How single edits change a small protein's predicted grip on a ketoacyl synthase domain

The surface covered by the binder is a patch of mixed character: a strand open to pairing, flanked by helices and loops, with aromatic and greasy side chains set among several acidic ones. It belongs to a beta-ketoacyl synthase N-terminal domain-containing protein from unclassified Bacteroidota, and the sequence used may be one domain of that protein. The binder is a minibinder of 64 residues. Every structure and every binding effect described here was computed, not measured in a laboratory.

Target sequence: MINIDIQKRVEINKNTILVNGIESFSYTENNDFNLFIKSIYKSLNINYPKFYKMSNLCKLGFIASEVLLKDINLTSIDKNKVGVILSNFSSSLQIDIEYQNTIKNIPSPGVFVYTLPNIITGEICIRNGFRGEELFLIQKNFNKEFIFNYVENLFIEGNTTLCISGWVEFDSLGIYHADLYLLKKITLK

Starting binder sequence: HKKGEVIFVRVEEENATIEELVKKARKIAKELMAKNPDATVIVPVPSTNGLSAVLVERPPETDN

The two are predicted to dock like this:
């Protein structure tokens, strides 16, 4: 926290987007997530056809990151030093299934399959050319203190200067919540 | 050609916190990348009930 500047925060739930706590978009005509998330995609003039093939969880994370990075100047940033560190709880079953399949069905660790949560961080990194650290955590709740301390340590080590971090959740009942922060290393010289 | 392989390595340790395990995973990934500079390293971090995290380290993009 002491060495972290929060440049921007984006929250998405209940068909509403808050940017730095201020409502920037609301789609209250119905509760259809697909119509909501597509309307944001179109309003941002995004051209990324793979978006339409993403899961709802991945669409949520991807759009939250696009809103987060809107109006952020990335042209002078070393993208090798931009990390993406996200978390949720609902992926715990999906990750458990994939891990068990890796042990049982692939006898060599060199032949590999990874989980849907890695797809979320991966899509954000591919979209933006970020090549810093990717981490997806399975946590019962959003543990902001843990994640911010982790990012601060990355900044201290000098290998990361900018990081997308937060919570991306889409449960089996269709209840969803994204809470993303754009964190920048403070340089005091 | 600059396309590298994917290296998949598990990290586990009894009675370690998730923070300690992720830190260990990060160290191992960086050591592997030093020896395999074009590789992407994927490190699952198990728990008693499955996985607790997945760390991915990608090789840096180099300029001319």
């Amino acid at each position: 926290m002491i060495n972290i500047d929060i440049q921007k925060r984006v929250e998405i739930n209940k068909n509403t987007i808050l940017v730095n706590g201020i409502e920037s978009f609301s789609y209250t005509e119905n509760n259809d997530f697909n119509l909501f998330i597509k309307s944001i995609y179109k309003s941002l003039n995004i051209n990324y056809p793979k978006f339409y093939k993403m899961s709802n969880l991945c669409k949520l994370g991807f759009i939250a990151s696009e809103v987060l990075l809107k109006d952020i100047n990335l042209t002078s940033i070393d993208k090798n030093k931009v990390g993406v560190i996200l978390s949720n709880f609902s992926s715990s079953l999906q990750i458990d299934i994939e891990y068990q399949n890796t042990i049982k069905n692939i006898p060599s660790p060199g032949v590999f399959v990874y989980t849907l949560p890695n797809i979320i961080t991966g899509e954000i990194c591919i979209r933006n050319g970020f090549r810093g650290e990717e981490l997806f955590l399975i946590q019962k709740n959003f543990n902001k203190e843990f994640i911010f301390n982790y990012v601060e340590n990355l900044f201290i080590e000098g290998n990361t200067t900018l990081c997308i971090s937060g919570w991306v959740e889409f449960d089996s009942l269709g209840i969803y919540h994204a809470d993303l922060y754009l964190l920048k290393k403070i340089t005091l010289k | 050609h600059k396309k590298g392989e994917v290296i998949f390595v598990r990290v586990e340790e009894e009675n370690a916190t998730i923070e300690e395990l992720v830190k260990k995973a990060r160290k191992i990934a960086k050591e592997l990348m030093a020896k395999n500079p074009d590789a992407t390293v994927i490190v699952p971090v198990p728990s008693t009930n499955g996985l607790s995290a997945v760390l991915v380290e990608r090789p840096p993009e180099t300029d001319n």

In the starting model, the binder's third strand lay along the target strand, with backbone hydrogen bonds from S52, V54 and V56 to the target's I138, F136 and E134. On the binder's first helix, V22 rested on the target's L135 and Y150, while R26 formed salt bridges with the target's E133 and E157. Each variant below is compared with the best design so far, which at the outset was this one.

The edit E61→L changed a loop residue near the binder's C-terminal end. The variant was a better predicted binder, so L61 was carried forward. E61 had made a backbone hydrogen bond to the target's N80. L61 kept that bond and also rested against the target's R131, which the binder's R58 now touched too. A likely reason is that leucine's greasy side chain could cover the carbon-rich part of the arginine.

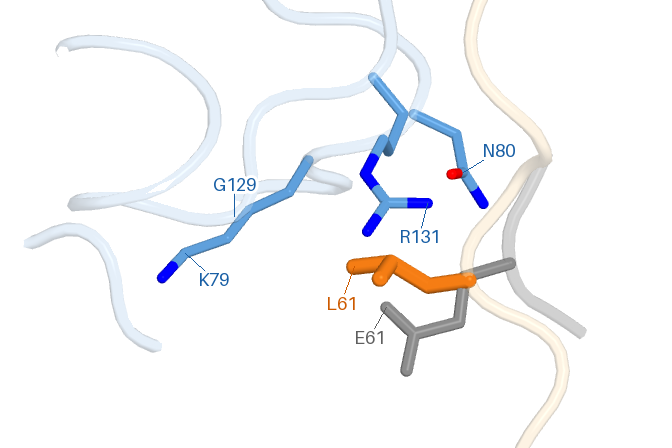
Binder edit E61→L, with the old side chain in gray, the new one in orange, and the target's K79, N80, G129 and R131 in blue. The close-ups each come from a single predicted structure, whose polar contacts are dashed; a bond that most other predictions lack is treated as absent in the text.

The edit V56→K fell on the binder's third strand. It was predicted to destabilize the complex severely, and the best design so far kept V56. That valine sat against the target's N118 and E134 and shared a backbone hydrogen bond with E134. With lysine there, the model could not settle on a reliable arrangement, so no new contacts can be read. Lysine's charge is opposite to that of E134, yet this did not rescue the variant; its greater length may simply have been too much for the spot.

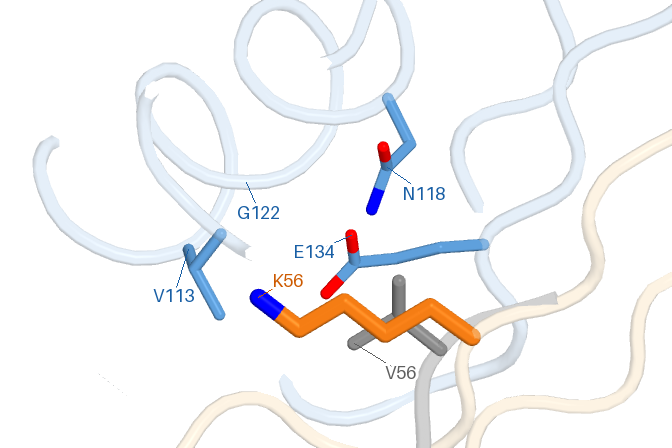
Binder edit V56→K beside the target's V113, N118, G122 and E134.

The next variant combined V6→A on the first strand, A53→N on the third and P59→Y in the loop after it. It was a far poorer predicted binder, and none of the three was kept. V6 had only grazed the target's V113, A53 had rested on the target's L137, and P59 had made a backbone hydrogen bond to the target's R131. The new complex was not modelled with confidence. One suspect is A53→N, which set a larger, polar side chain against a leucine, but the three edits cannot be separated.

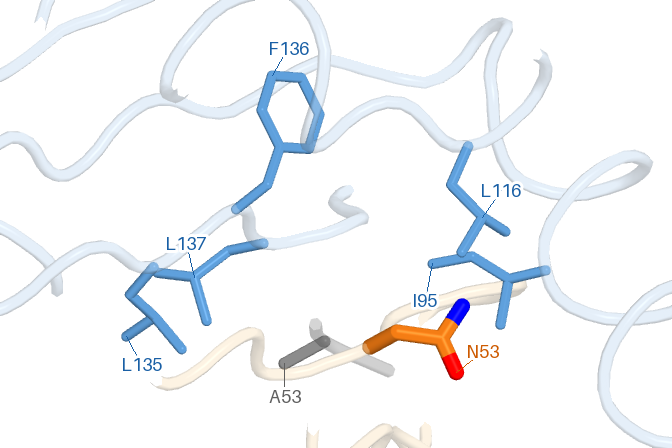
Binder edit A53→N laid onto the earlier pose, with the target's I95, L116, L135, F136 and L137.

The edit R58→S changed the loop just past the third strand. The complex was predicted to be greatly destabilized, and R58 stayed. This arginine had formed a salt bridge with the target's E134 and lain against both E134 and R131. Serine is short and uncharged, so it could not replace the salt bridge, which probably accounts for much of the loss. The variant's own pose was too uncertain to show what serine did instead.

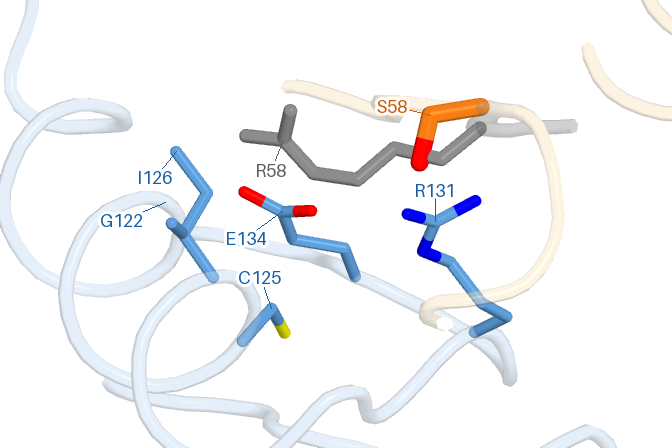
Binder edit R58→S laid onto the earlier pose, with the target's G122, C125, I126, R131 and E134.

Another variant joined K3→R in the N-terminal loop, V22→R on the helix and R58→F in the loop after the third strand. It was a much poorer predicted binder, and the best design so far was unchanged. K3 had no lasting contact with the target, V22 rested on the target's L135 and Y150, and R58 held its salt bridge with E134. No dependable pose emerged. Phenylalanine is large but uncharged, so the lost pairing with E134 may again have mattered, though V22→R could equally have done the harm.

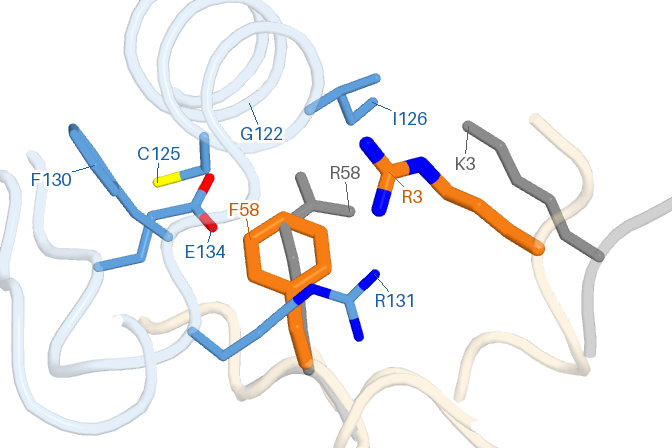
Binder edits R58→F and K3→R laid onto the earlier pose, with the target's G122, C125, I126, F130, R131 and E134.

The edit V56→Y returned to the middle of the third strand. This variant, too, was a far poorer predicted binder, and V56 remained. The valine's neighbors were still the target's N118 and E134, and the model again gave no trustworthy placement once it was replaced. Tyrosine is uncharged where lysine is charged, but both are much larger than valine, which suggests that size was the shared difficulty.

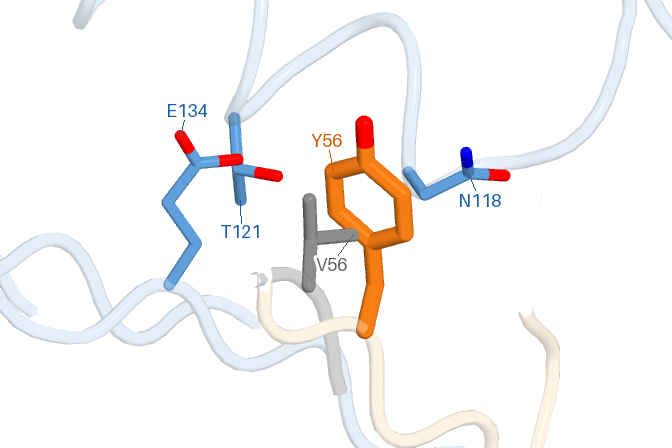
Binder edit V56→Y beside the target's N118, T121 and E134.

Next came E12→V in a loop, together with V22→H and K23→L on the helix. The complex was predicted to be strongly destabilized, and all three edits were dropped. E12 had hydrogen-bonded to the target's Y99, V22 had covered L135 and Y150, and K23 had made no steady contact. The new contacts could not be resolved. Histidine is more polar than valine and suits a greasy neighbor such as L135 less well, which may have contributed, but the blame cannot be assigned to one edit.

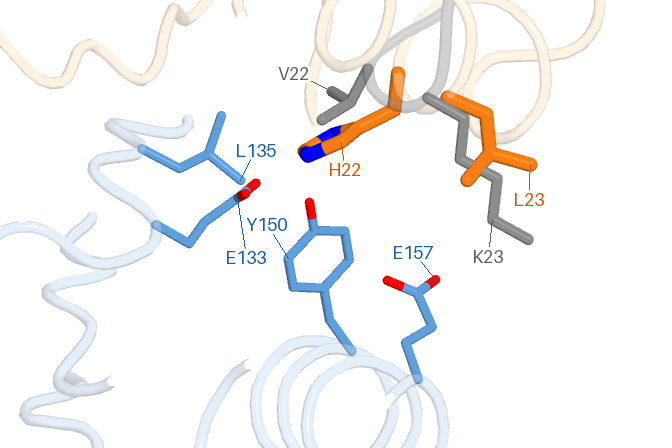
Binder edits V22→H and K23→L laid onto the earlier pose, with the target's E133, L135, Y150 and E157.

The variant with E19→D on the helix, I42→F on the second strand and L55→I on the third was a far poorer predicted binder, so the best design so far stood. Before the edits, E19 rested on the target's F146, I42 on V113, and L55 on E133 and L135. Afterward the binder's placement was unreliable. All three changes keep the general character of the side chain, and the contacts do not explain so large a fall.

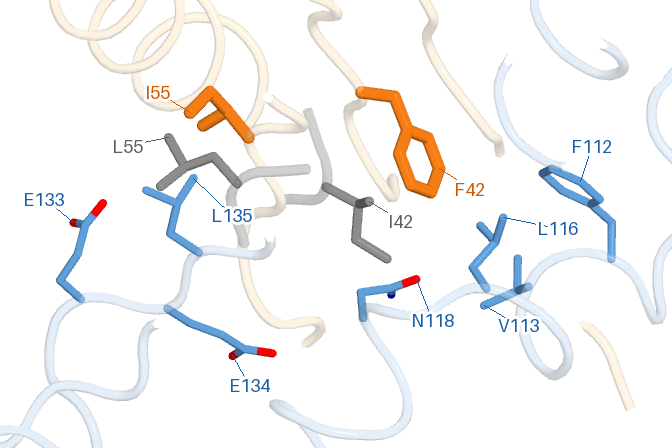
Binder edits L55→I and I42→F near the target's F112, V113, L116, N118, E133, E134 and L135.

G50→M and L55→E on the third strand were then tried with L61→T in the loop. The result was predicted to be much less stable, and none of these edits was adopted. G50 had no steady contact, L55 lay against the target's E133 and L135, and L61 had its backbone bond to N80 and its contact with R131. No clear pose replaced them. L55→E brought a negative charge toward E133, itself negative, so repulsion is a reasonable guess for part of the loss.

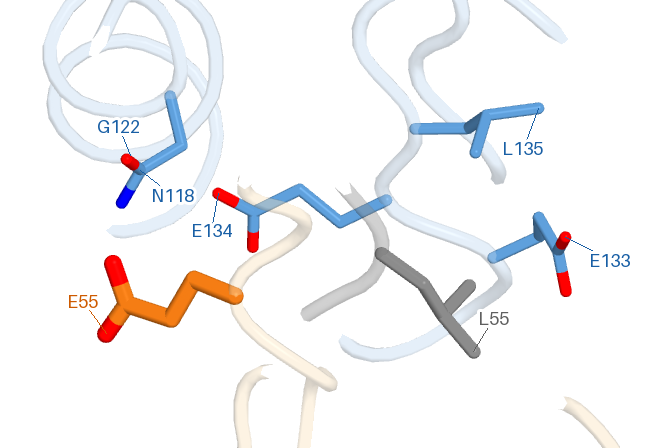
Binder edit L55→E laid onto the earlier pose, with the target's N118, G122, E133, E134 and L135.

The edits E12→W, P44→R and L51→W touched a loop, the second strand and the third strand. Together they made a far poorer predicted binder, and the earlier residues were retained. E12 had hydrogen-bonded to the target's Y99, P44 had touched nothing steadily, and L51 had rested on I138 and Q139. The model lost confidence in the whole arrangement. Tryptophan is much bulkier than leucine and may not have fitted at position 51, but the other two edits remain possible causes.

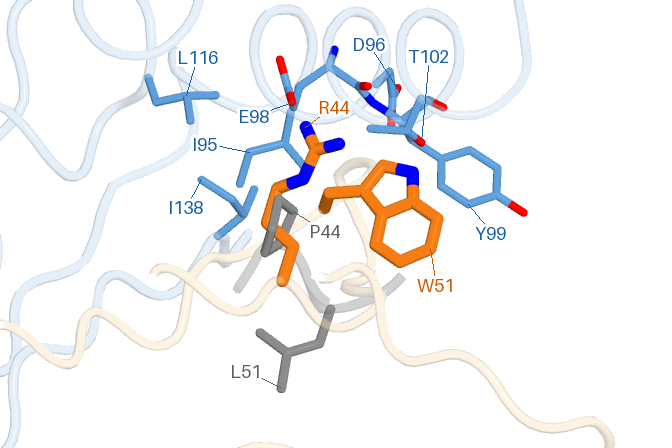
Binder edits L51→W and P44→R laid onto the earlier pose, with the target's I95, D96, E98, Y99, T102, L116 and I138.

The edit A53→Y tested a third-strand position on its own. The complex was predicted to be far less stable, and A53 was kept. The alanine rested on the target's L137, and no reliable contacts could be seen for the tyrosine. Asparagine had also appeared here in a failing combination; both residues are larger than alanine, so a lack of room beside L137 is the likeliest reading.

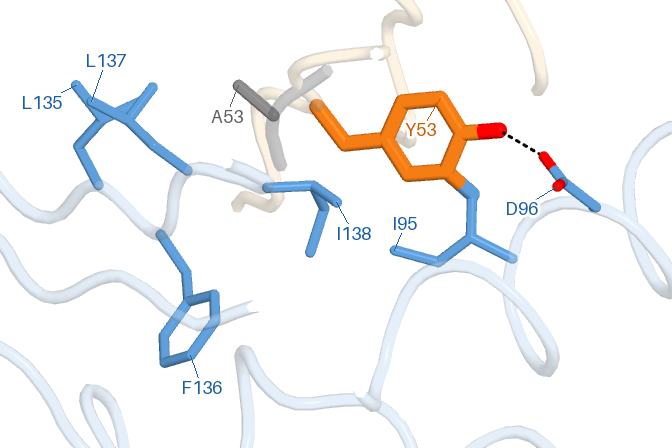
Binder edit A53→Y near the target's I95, D96, L135, F136, L137 and I138.

The edits V11→A on the first strand, P44→K on the second and S52→A on the third were made together. This variant was a far better predicted binder, and all three edits were carried forward. Position 11 touched nothing steadily before or after. P44 had also been idle, whereas K44 formed a salt bridge with the target's E98. A52 kept the backbone hydrogen bonding of S52 with I138 and now rested on that isoleucine as well. Elsewhere, the binder's I18 gained contact with the target's Q139, while V54 lost I95 and L61 lost its bond to N80. The new pairing of opposite charges probably helped, but the shares of the three edits are unknown.

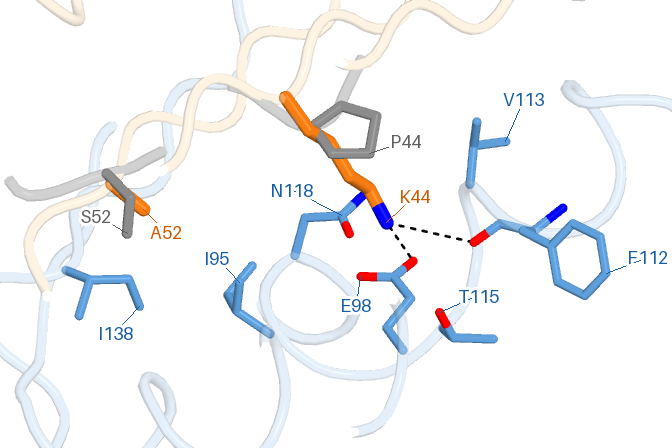
Binder edits S52→A and P44→K near the target's I95, E98, F112, V113, T115, N118 and I138.

The next variant carried E19→W and R26→E on the helix, with L51→V on the third strand. It was a far poorer predicted binder, so the best design so far was unaltered. E19 had rested on the target's F146, and L51 now only skimmed I138, Q139 and K140. R26 was far busier, with salt bridges to E133 and E157 and a hydrogen bond to Y150. The altered complex had no well-defined pose. Reversing the charge at position 26 opposite two acids is the plainest likely cause, though not an isolated one.

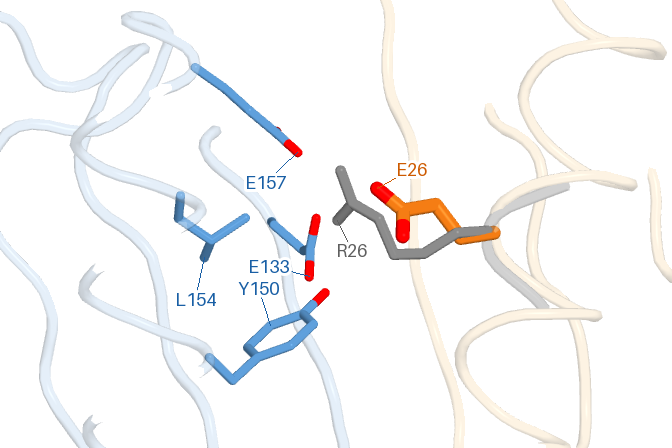
Binder edit R26→E laid onto the earlier pose, with the target's E133, Y150, L154 and E157.

R58→D was a single edit in the loop after the third strand. The variant was a poorer predicted binder, by a plain margin rather than a huge one, and R58 stayed. The arginine had paired with the target's E134, lain against R131 and E134, and used its side chain to hydrogen-bond to the backbone of G132. D58 kept none of these and sat close to E134, so like charges probably repelled. The contacts do not show why the loss was smaller than with serine.

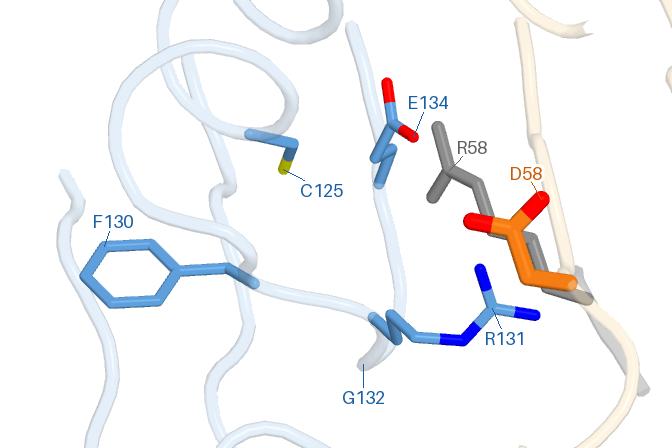
Binder edit R58→D near the target's C125, F130, R131, G132 and E134.

The edits K44→M on the second strand, V54→P on the third and L61→I in the loop formed the following variant. It was predicted to destabilize the complex greatly, and none was kept. K44 had paired with the target's E98, V54 had touched N118 and shared backbone hydrogen bonding with F136, and L61 had rested on R131. The pose became too vague to interpret. Methionine has no charge to offer E98, which may explain part of the result, but either companion could have done as much.

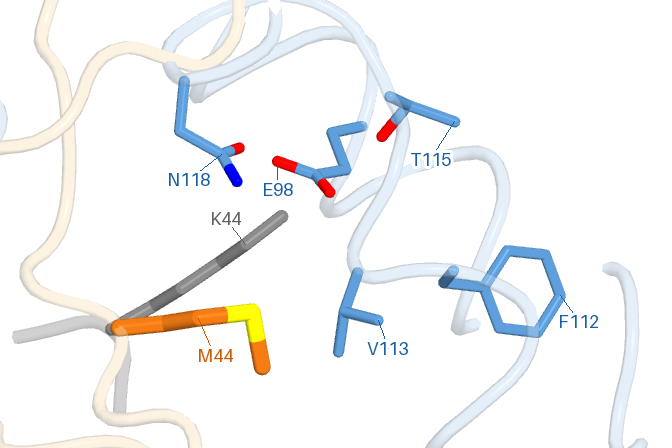
Binder edit K44→M laid onto the earlier pose, with the target's E98, F112, V113, T115 and N118.

R10→D on the first strand, K44→E on the second and E57→F on the third were combined next. The variant was a far poorer predicted binder, and the best design so far held. Here the new contacts were visible. D10 lost the hold that R10 had on the target's Y99. E44 lost the salt bridge with E98 and touched Y114 instead, while F57 still rested on E133. The binder's K30 gained a salt bridge with E157 and L61 regained its bond to N80, but A52 left I138 and L55 left E133. Putting a negative charge where K44 had paired with an acid is a probable contributor, not a proven one.

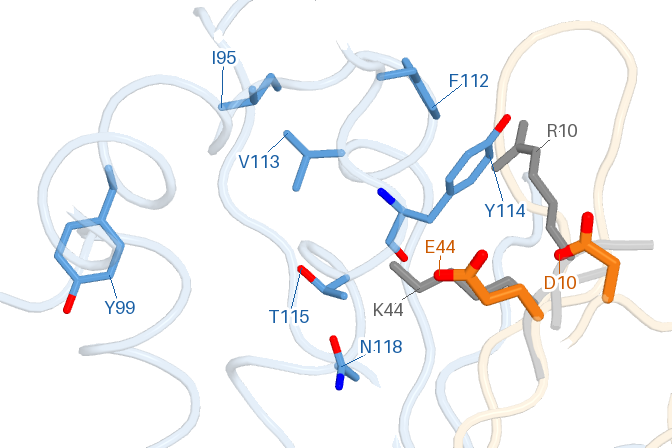
Binder edits K44→E and R10→D near the target's I95, Y99, F112, V113, Y114, T115 and N118.

The edit V6→N changed the first strand alone. It gave a poorer predicted binder, again by a plain margin, and V6 was kept. Neither valine nor asparagine touched the target steadily. The differences lay elsewhere: R10 lost Y99 and K44 lost its salt bridge with E98, while L61 regained its bond to N80. Those losses fit the poorer prediction, but the contacts do not show how the edit led to them.

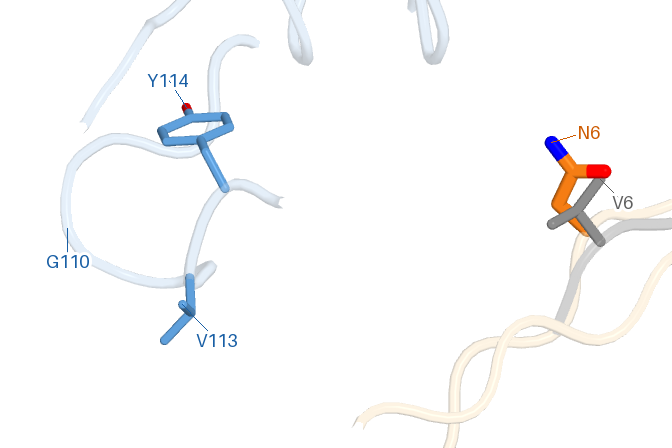
Binder edit V6→N near the target's G110, V113 and Y114.

The best design overall was therefore the variant with V11→A, P44→K and S52→A added to E61→L. It was a far better predicted binder than the starting design.

Final binder sequence: HKKGEVIFVRAEEENATIEELVKKARKIAKELMAKNPDATVIVKVPSTNGLAAVLVERPPLTDN

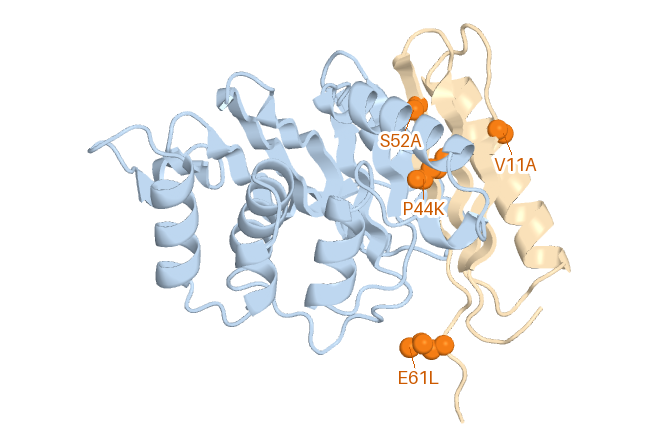
The whole final complex, with the target in pale blue, the binder in pale orange, and the side chains that differ from the start as orange spheres.

What the predictions favor for this target is a binder strand that pairs with the target strand from E134 to I138 and carries compact side chains. V56 is best left alone, since lysine and tyrosine each failed there as single edits. A53 should stay small: tyrosine failed alone, and asparagine failed in company. Alanine at position 52 sits well on I138, though it was tested only alongside other edits.

Around that strand, the target's acids favor positive partners. R58, facing E134, has the clearest support, because serine and aspartate each did worse alone. R26, between E133 and E157, and K44, opposite E98, look valuable for the same reason, but their replacements were tried only in combinations. Greasy side chains appear to suit V22 against L135 and Y150, L55 beside L135, and L61 over R131; of these, only the gain from L61 was seen in isolation. V6 is also worth keeping, although its role is not clear from its contacts. The things to avoid are bulk in the middle of the pairing strand, and the loss or reversal of positive charge where the binder meets the target's acids.